The target was a nitroreductase TM1586 domain-containing protein from Lachnospiraceae, possibly represented here by a single domain. The binder was a nanobody of 123 residues, numbered sequentially along its chain rather than by an antibody scheme.

Target sequence: MVFSKKIYLSPDIKKDYRKYMRSLKMNKSGFLLYLVVFLEGENSLSLVHNSIFLNNYRKSDALIVGLALGKKAGINLIGNIVEDTYKKRNDFEYYSFFKSEEA

Starting nanobody: QVQLQESGGGLVQAGGSLRLSCTTSGLTFSLYVLSWFRQAPGEEREFVGAIFSSGSFTDYADSVKGRFTISRDNAKNTFYLQMNSLKTEDTAVYYCAASLPTRGRPRTGYDYWGQGTQVTVSS

Modelled complex:
Amino acid sequence: MVFSKKIYLSPDIKKDYRKYMRSLKMNKSGFLLYLVVFLEGENSLSLVHNSIFLNNYRKSDALIVGLALGKKAGINLIGNIVEDTYKKRNDFEYYSFFKSEEA
Amino acid sequence: QVQLQESGGGLVQAGGSLRLSCTTSGLTFSLYVLSWFRQAPGEEREFVGAIFSSGSFTDYADSVKGRFTISRDNAKNTFYLQMNSLKTEDTAVYYCAASLPTRGRPRTGYDYWGQGTQVTVSS
């Protein structure tokens, strides 16, 4: 399970960031916790509930790029990632966006 | 299931104004990057401008900055191109397009396109 250093957080997550990070690292599911993940093999962003992530992506090359309480907040984070990628790169190439920010 | 339909094209004199509409159906409007493109006879299709999901971020080709404005109405699933100070070189078929950019792609990678509407600017 790999977390981006430039992780996008909904406001309620920001208030208790360490709590939600600990819960995910201990493989605990629950809450309305959604993850925005970048899937390198598919070259795509996805929004997944944490229980689905723990079941389907835990051992994959998924990069966690966002945490949100609730699906709507997760969709908003994707919009922010899209805008920021475009503003910086003039494209939608998320691998390069998050890799350059990791460096 | 996803449909985009342009309207509002026509003949206008140079210096005039025109407003194009693009009505969308069958998409989750809030995630899409919504854009206008145009293609003049014998030319390649060119980017005109885009409005992003926030509604506050827009981008425009240099050739139209200050003259064209994109806006969106989420309640009507419609977005617009307001064209002011029109020039004869603005004559083209205008296309609306929508991209769900969750897949990595170049700027011009759009999933859905309208059929186009003709704008003719006479001198």
């Amino acid at each position: 399970m790999v977390f981006s250093k430039k992780i996008y957080l909904s406001p309620d997550i920001k208030k208790d960031y360490r709590k939600y990070m600990r819960s995910l690292k201990m493989n605990k599911s629950g809450f309305l916790l959604y993850l925005v993940v970048f899937l390198e093999g598919e070259n795509s962003l996805s929004l997944v509930h944490n229980s689905i992530f723990l079941n389907n992506y835990r051992k994959s090359d998924a990069l966690i790029v966002g945490l949100a309480l609730g699906k709507k907040a997760g969709i908003n984070l994707i919009g922010n990632i899209v805008e920021d990628t475009y503003k910086k790169r003039n494209d939608f190439e998320y691998y390069s966006f998050f890799k350059s920010e990791e460096a | 299931q996803v449909q985009l339909q342009e309207s509002g094209g026509g003949l206008v004199q140079a210096g005039g104004s025109l407003r194009l509409s693009c009505t969308t159906s069958g998409l989750t409007f809030s995630l899409y990057v919504l854009s206008w493109f145009r293609q003049a006879p014998g030319e390649e299709r060119e980017f005109v401008g885009a409005i992003f999901s926030s509604g506050s971020f827009t981008d425009y080709a240099d050739s139209v900055k200050g003259r064209f404005t994109i806006s969106r109405d989420n309640a009507k699933n419609t977005f617009y191109l307001q064209m002011n100070s029109l020039k004869t070189e603005d004559t083209a078929v205008y296309y609306c397009a929508a991209s769900l950019p969750t897949r990595g792609r170049p700027r011009t990678g759009y999933d859905y396109w309208g059929q186009g509407t003709q704008v003719t600017v006479s001198s």

The site on the target comprised a helical surface (I75, I78, G79, V82, E83, Y86, K87 and Y94), a stretch of strand (N43 to L45) and a loop (N90 to F92, with the adjoining E93). The nanobody's CDR1 and CDR2 lay mainly against the helical surface, while CDR3 also reached the strand and loop. All structures and changes in binding described here were computed, and none was measured. Each variant was made from the running best, initially the starting nanobody, and compared with it.

The first variant carried F52->Y in CDR2, where the phenylalanine lay against target V82, E83, Y86 and F92. It was predicted to bind worse. The nanobody shifted, the tyrosine kept only V82, and binder D59 lost target Y86, despite some new contacts elsewhere. The added hydroxyl probably fitted poorly in this largely nonpolar space.

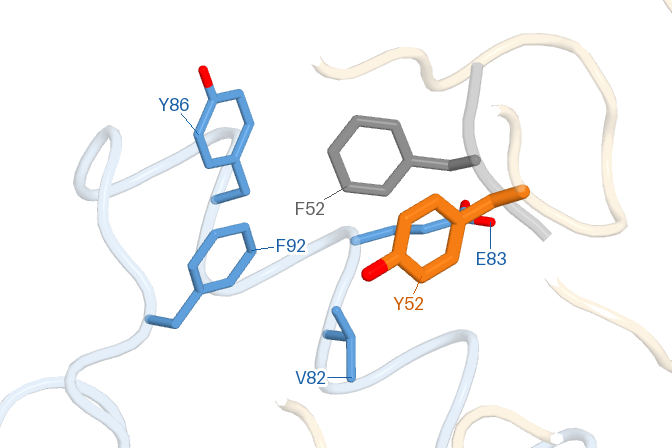
F52->Y beside target V82, E83, Y86 and F92, with the old side chain in gray, the new one in orange and target residues in blue. Dashes in these pictures mark polar contacts in a single prediction; the description keeps to bonds found in a majority of the models.

Also in CDR2, D59->T replaced an aspartate that touched target Y86 and hydrogen-bonded to it. The modelled interface deteriorated. Threonine kept the contact but not the bond, and binder R105 lost its hold on target F92. A carboxylate was presumably the better partner for the tyrosine hydroxyl.

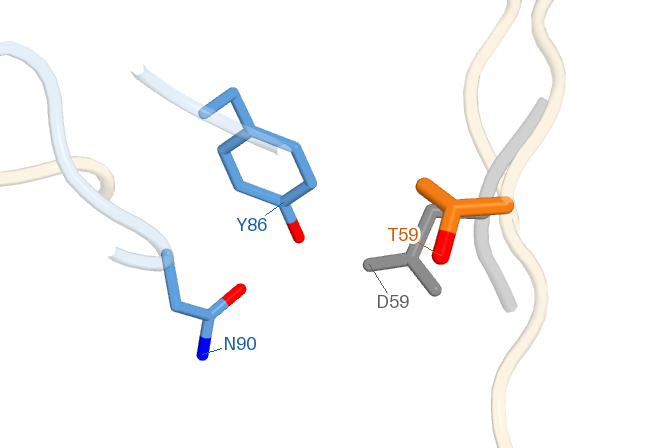
D59->T with target Y86 and N90.

In CDR3, T102 rested on target L45, and their backbones were hydrogen-bonded. The mutation T102->V was predicted to be tolerated, with no appreciable change, and was not carried forward. Valine, which has nearly the same shape, kept both interactions, suggesting that the hydroxyl mattered little.

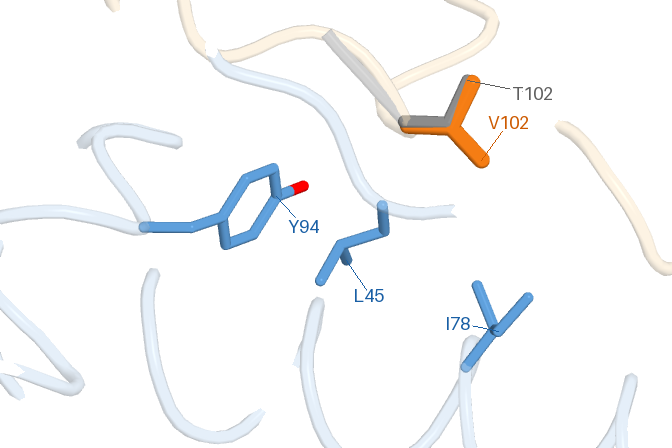
T102->V with target L45, I78 and Y94.

The next variant combined S53->I in CDR2 with G104->N in CDR3. The serine grazed target G79 and E83, and the glycine made a backbone hydrogen bond with the backbone of target N43. By the model, this variant was less likely to bind. It could not be placed reliably on the target; either larger side chain might have caused crowding, but their effects were inseparable.

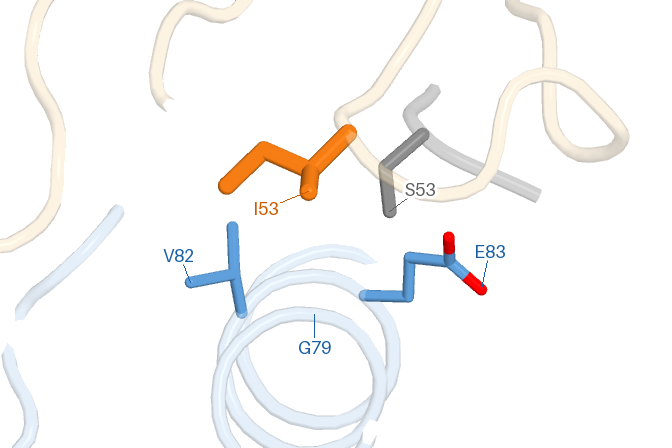
S53->I, one of the paired mutations, with target G79, V82 and E83.

The same lightly contacting serine was then changed alone, by S53->T. This gave a better predicted binder, which became the running best. Threonine only brushed target G79, while binder L31 lost target I75 and binder P101 lost target F92. The contacts did not explain the gain, although the extra methyl may have steadied CDR2.

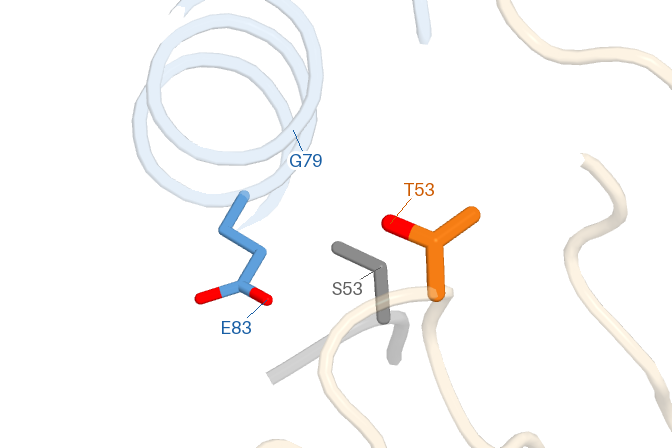
S53->T with target G79 and E83.

T102->S returned to the threonine paired with target L45. Predicted binding was worse. Serine preserved the backbone bond and the contact, although binder R107 lost target N90. Together with the valine result, this suggested that the branched shape of the side chain counted for more than its polarity.

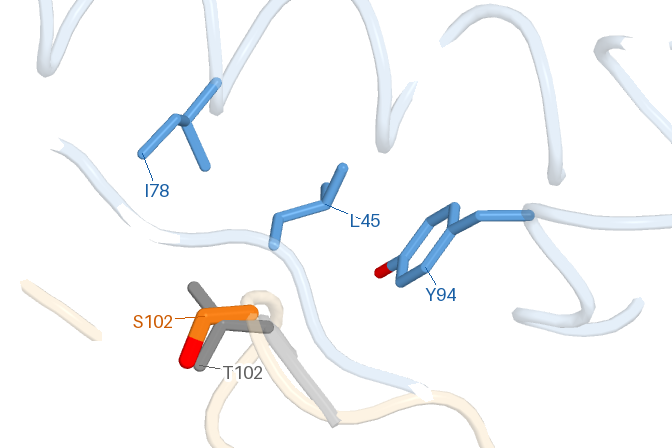
T102->S with target L45, I78 and Y94.

R103->I and G104->L were introduced together in CDR3. The arginine lightly touched target E42, N43, S44, F92 and Y94, and the glycine backbone was hydrogen-bonded to N43. The variant was far less likely to bind, by the model, and no dependable binding position emerged. Two bulky hydrophobic residues may have been ill suited to this polar strand edge, though neither could be blamed individually.

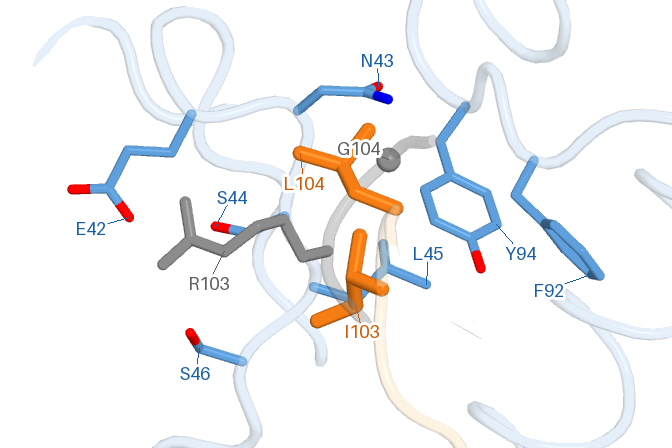
R103->I and G104->L with target E42 to S46, F92 and Y94.

P101->Y altered a CDR3 proline that sat against target V82 and hydrogen-bonded through its backbone to target Y94. The mutation was predicted to be highly damaging. Tyrosine kept both interactions and added target I78, but binder R107 came away from target Y86. The large ring may have strained the loop more than the new contact could repay.

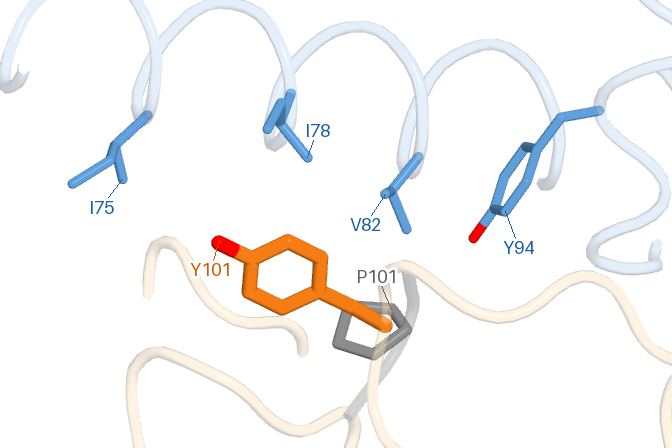
P101->Y with target I75, I78, V82 and Y94.

Further along CDR3, R105->Y replaced an arginine that lay against target F92 and shared a backbone hydrogen bond with it. The modelled interface deteriorated sharply. Tyrosine still touched F92, but its backbone now bonded to target Y94 and the nanobody moved. Although new contacts formed, binder F52 lost target Y86, binder D59 lost its bond to that residue, and binder F57 lost target K87. Accommodating the rigid ring apparently disturbed CDR2.

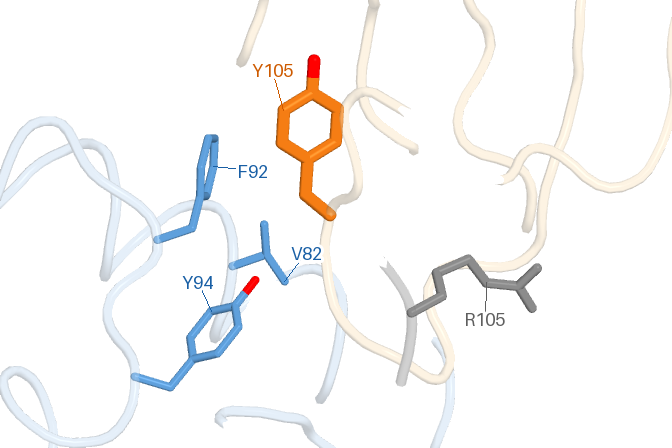
R105->Y with target V82, F92 and Y94, the old binder laid onto the new pose.

L100->V shortened a CDR3 residue that had no persistent contact with the target. The result was a poorer predicted binder. Valine made no lasting contact either, while binder L31 gained target I75 and I78, and binder P101 gained target F92. These additions did not account for the outcome; leucine may have supported the loop from within.

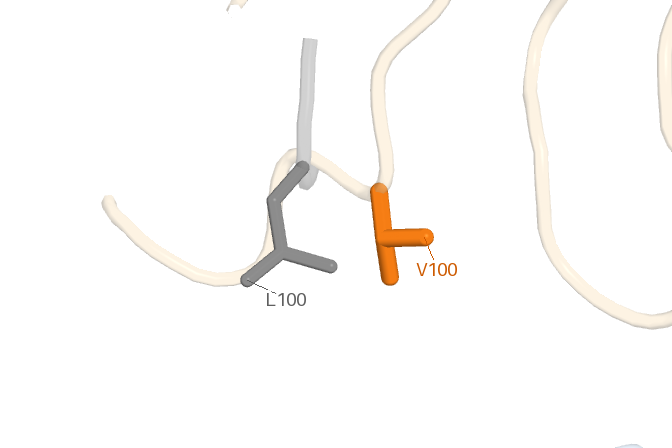
L100->V, with no target residue close enough to be drawn.

P101->S revisited the proline that touched target V82 and bonded to target Y94. The modelled interface improved, and this variant became the running best. Serine retained both interactions. Binder V33 gained target F92 and binder T102 gained target I78, although binder R107 lost target Y86. A small, less constrained residue probably let CDR3 settle in a way that neither proline nor tyrosine allowed.

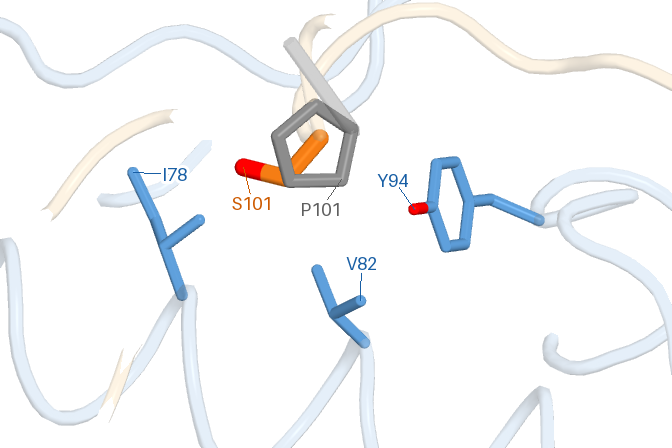
P101->S with target I78, V82 and Y94.

R103->Y changed only the arginine that skimmed target N43, S44, F92 and Y94. This variant was predicted to bind far worse. Tyrosine pressed against S44, and no other losses stood out. As with the earlier pair containing isoleucine, a long, flexible, charged side chain had been removed, and it may have mattered more than its light contacts implied.

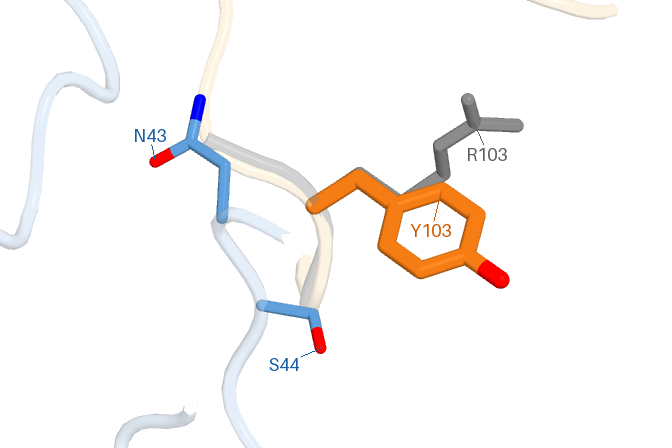
R103->Y with target N43 and S44.

The CDR3 proline replaced in P106->T made only glancing contact with target D91, F92 and E93. The model rated this variant much less likely to bind and found no convincing placement for it. Unlike the proline at 101, this one may have been needed to hold the loop in shape.

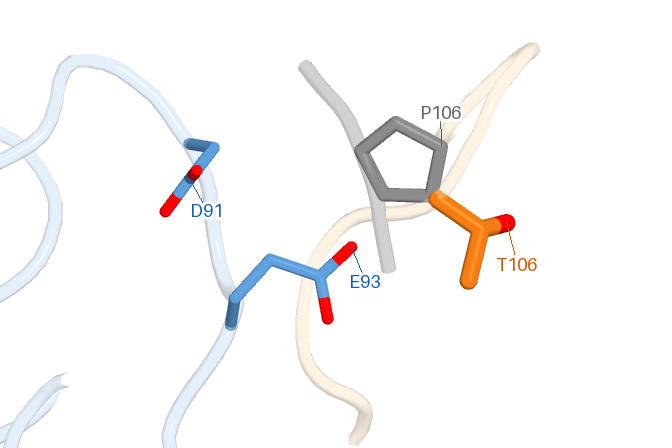
P106->T with target D91 and E93, the variant laid onto the earlier design's pose.

V33->G in CDR1 was paired with the reversion T53->S. The valine lay against target F92, and the threonine just reached target G79. Together they were predicted to be severely damaging, and the complex could not be modelled with confidence. Glycine removed a nonpolar partner for F92, a plausible cause, but serine had already fared worse than threonine at 53 and may have contributed.

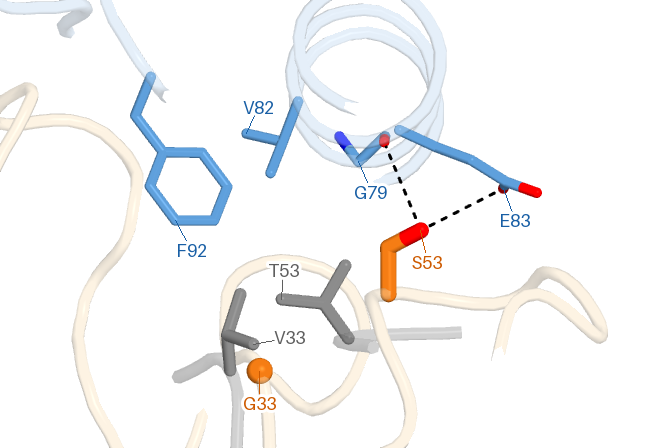
V33->G and T53->S with target G79, V82, E83 and F92.

Another variant joined V33->I, at the same contact with target F92, to S99->R, at a CDR3 position with no sustained target contact. The pair was predicted to be advantageous and was kept in the running best. Both new side chains lay against F92, while binder R105 gave up its packing there but kept its backbone bond. Isoleucine and the long arginine stem probably enclosed the ring more fully, though their separate contributions were unknown.

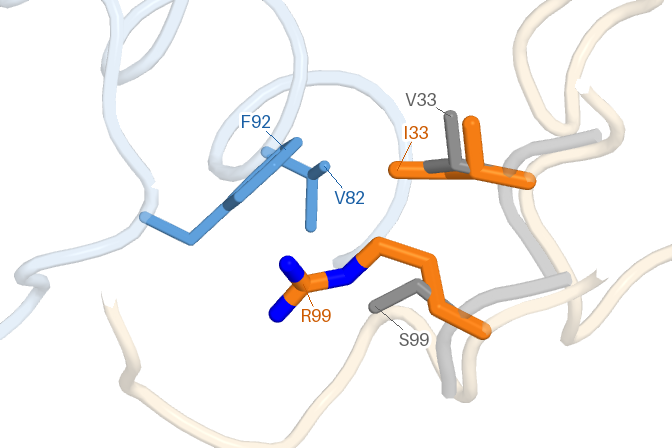
V33->I and S99->R with target V82 and F92.

G104->R added a long side chain to the glycine whose backbone bonded to target N43. The variant was a poorer predicted binder. Arginine kept the backbone pairing, touched N43 and formed a salt bridge with target E93, but binder R105 lost its backbone bond to target F92. Every variant with a side chain at 104 had fared worse, consistent with a turn that relied on the flexibility of glycine.

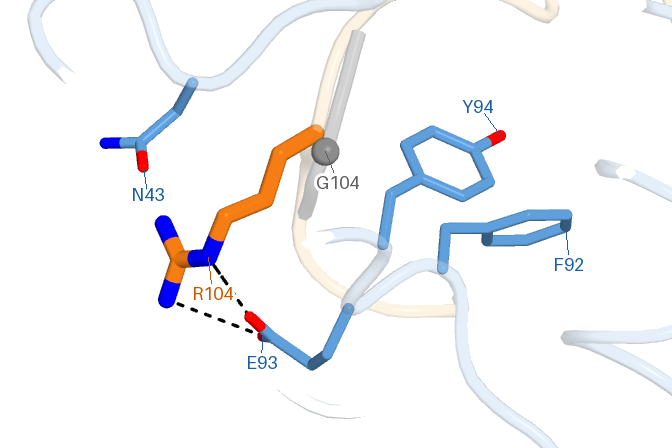
G104->R with target N43, F92, E93 and Y94.

In CDR2, F57->I replaced a ring that spanned target E83, Y86 and K87. The modelled interface deteriorated greatly. Isoleucine kept E83 and K87 but lost Y86, suggesting that a broad aromatic face was needed to reach the tyrosine.

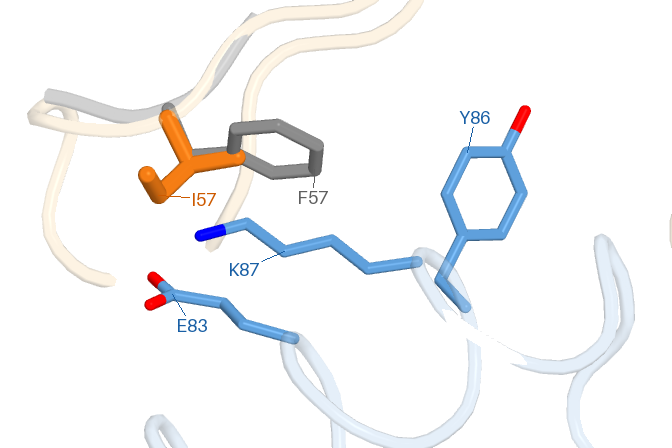
F57->I with target E83, Y86 and K87.

The best design overall carried V33->I, S53->T, S99->R and P101->S. It was predicted to bind far better than the starting nanobody, and its interface was modelled with confidence.

Final nanobody: QVQLQESGGGLVQAGGSLRLSCTTSGLTFSLYILSWFRQAPGEEREFVGAIFTSGSFTDYADSVKGRFTISRDNAKNTFYLQMNSLKTEDTAVYYCAARLSTRGRPRTGYDYWGQGTQVTVSS

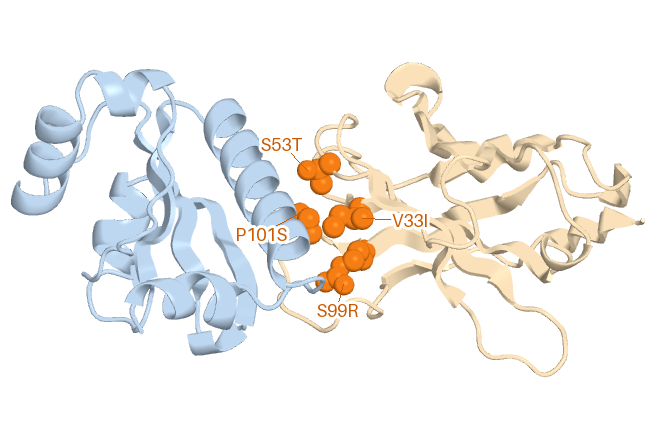
The final complex, with the target in pale blue, the binder in pale orange and the side chains that differ from the start as orange spheres.

Against this target, the predictions favored a binder that covered V82, Y86 and F92 while pairing its backbone with N43, L45 and F92. In CDR2, this meant phenylalanines at 52 and 57, threonine at 53 and aspartate at 59 to bond with target Y86, alongside a retained S54 bonded to target E83. Around target F92, isoleucine at binder position 33 and arginine at 99 were favored as a pair. CDR3 did best with a small serine at 101, a branched threonine or valine at 102, glycine at 104 and arginines at 103 and 105. Binder L100 and P106 were worth keeping despite their scant contacts, and binder R107 completed the interface at target Y86 and N90. The predictions disfavored tyrosine at 52, 101, 103 or 105, and extra contacts bought at the cost of existing hydrogen bonds.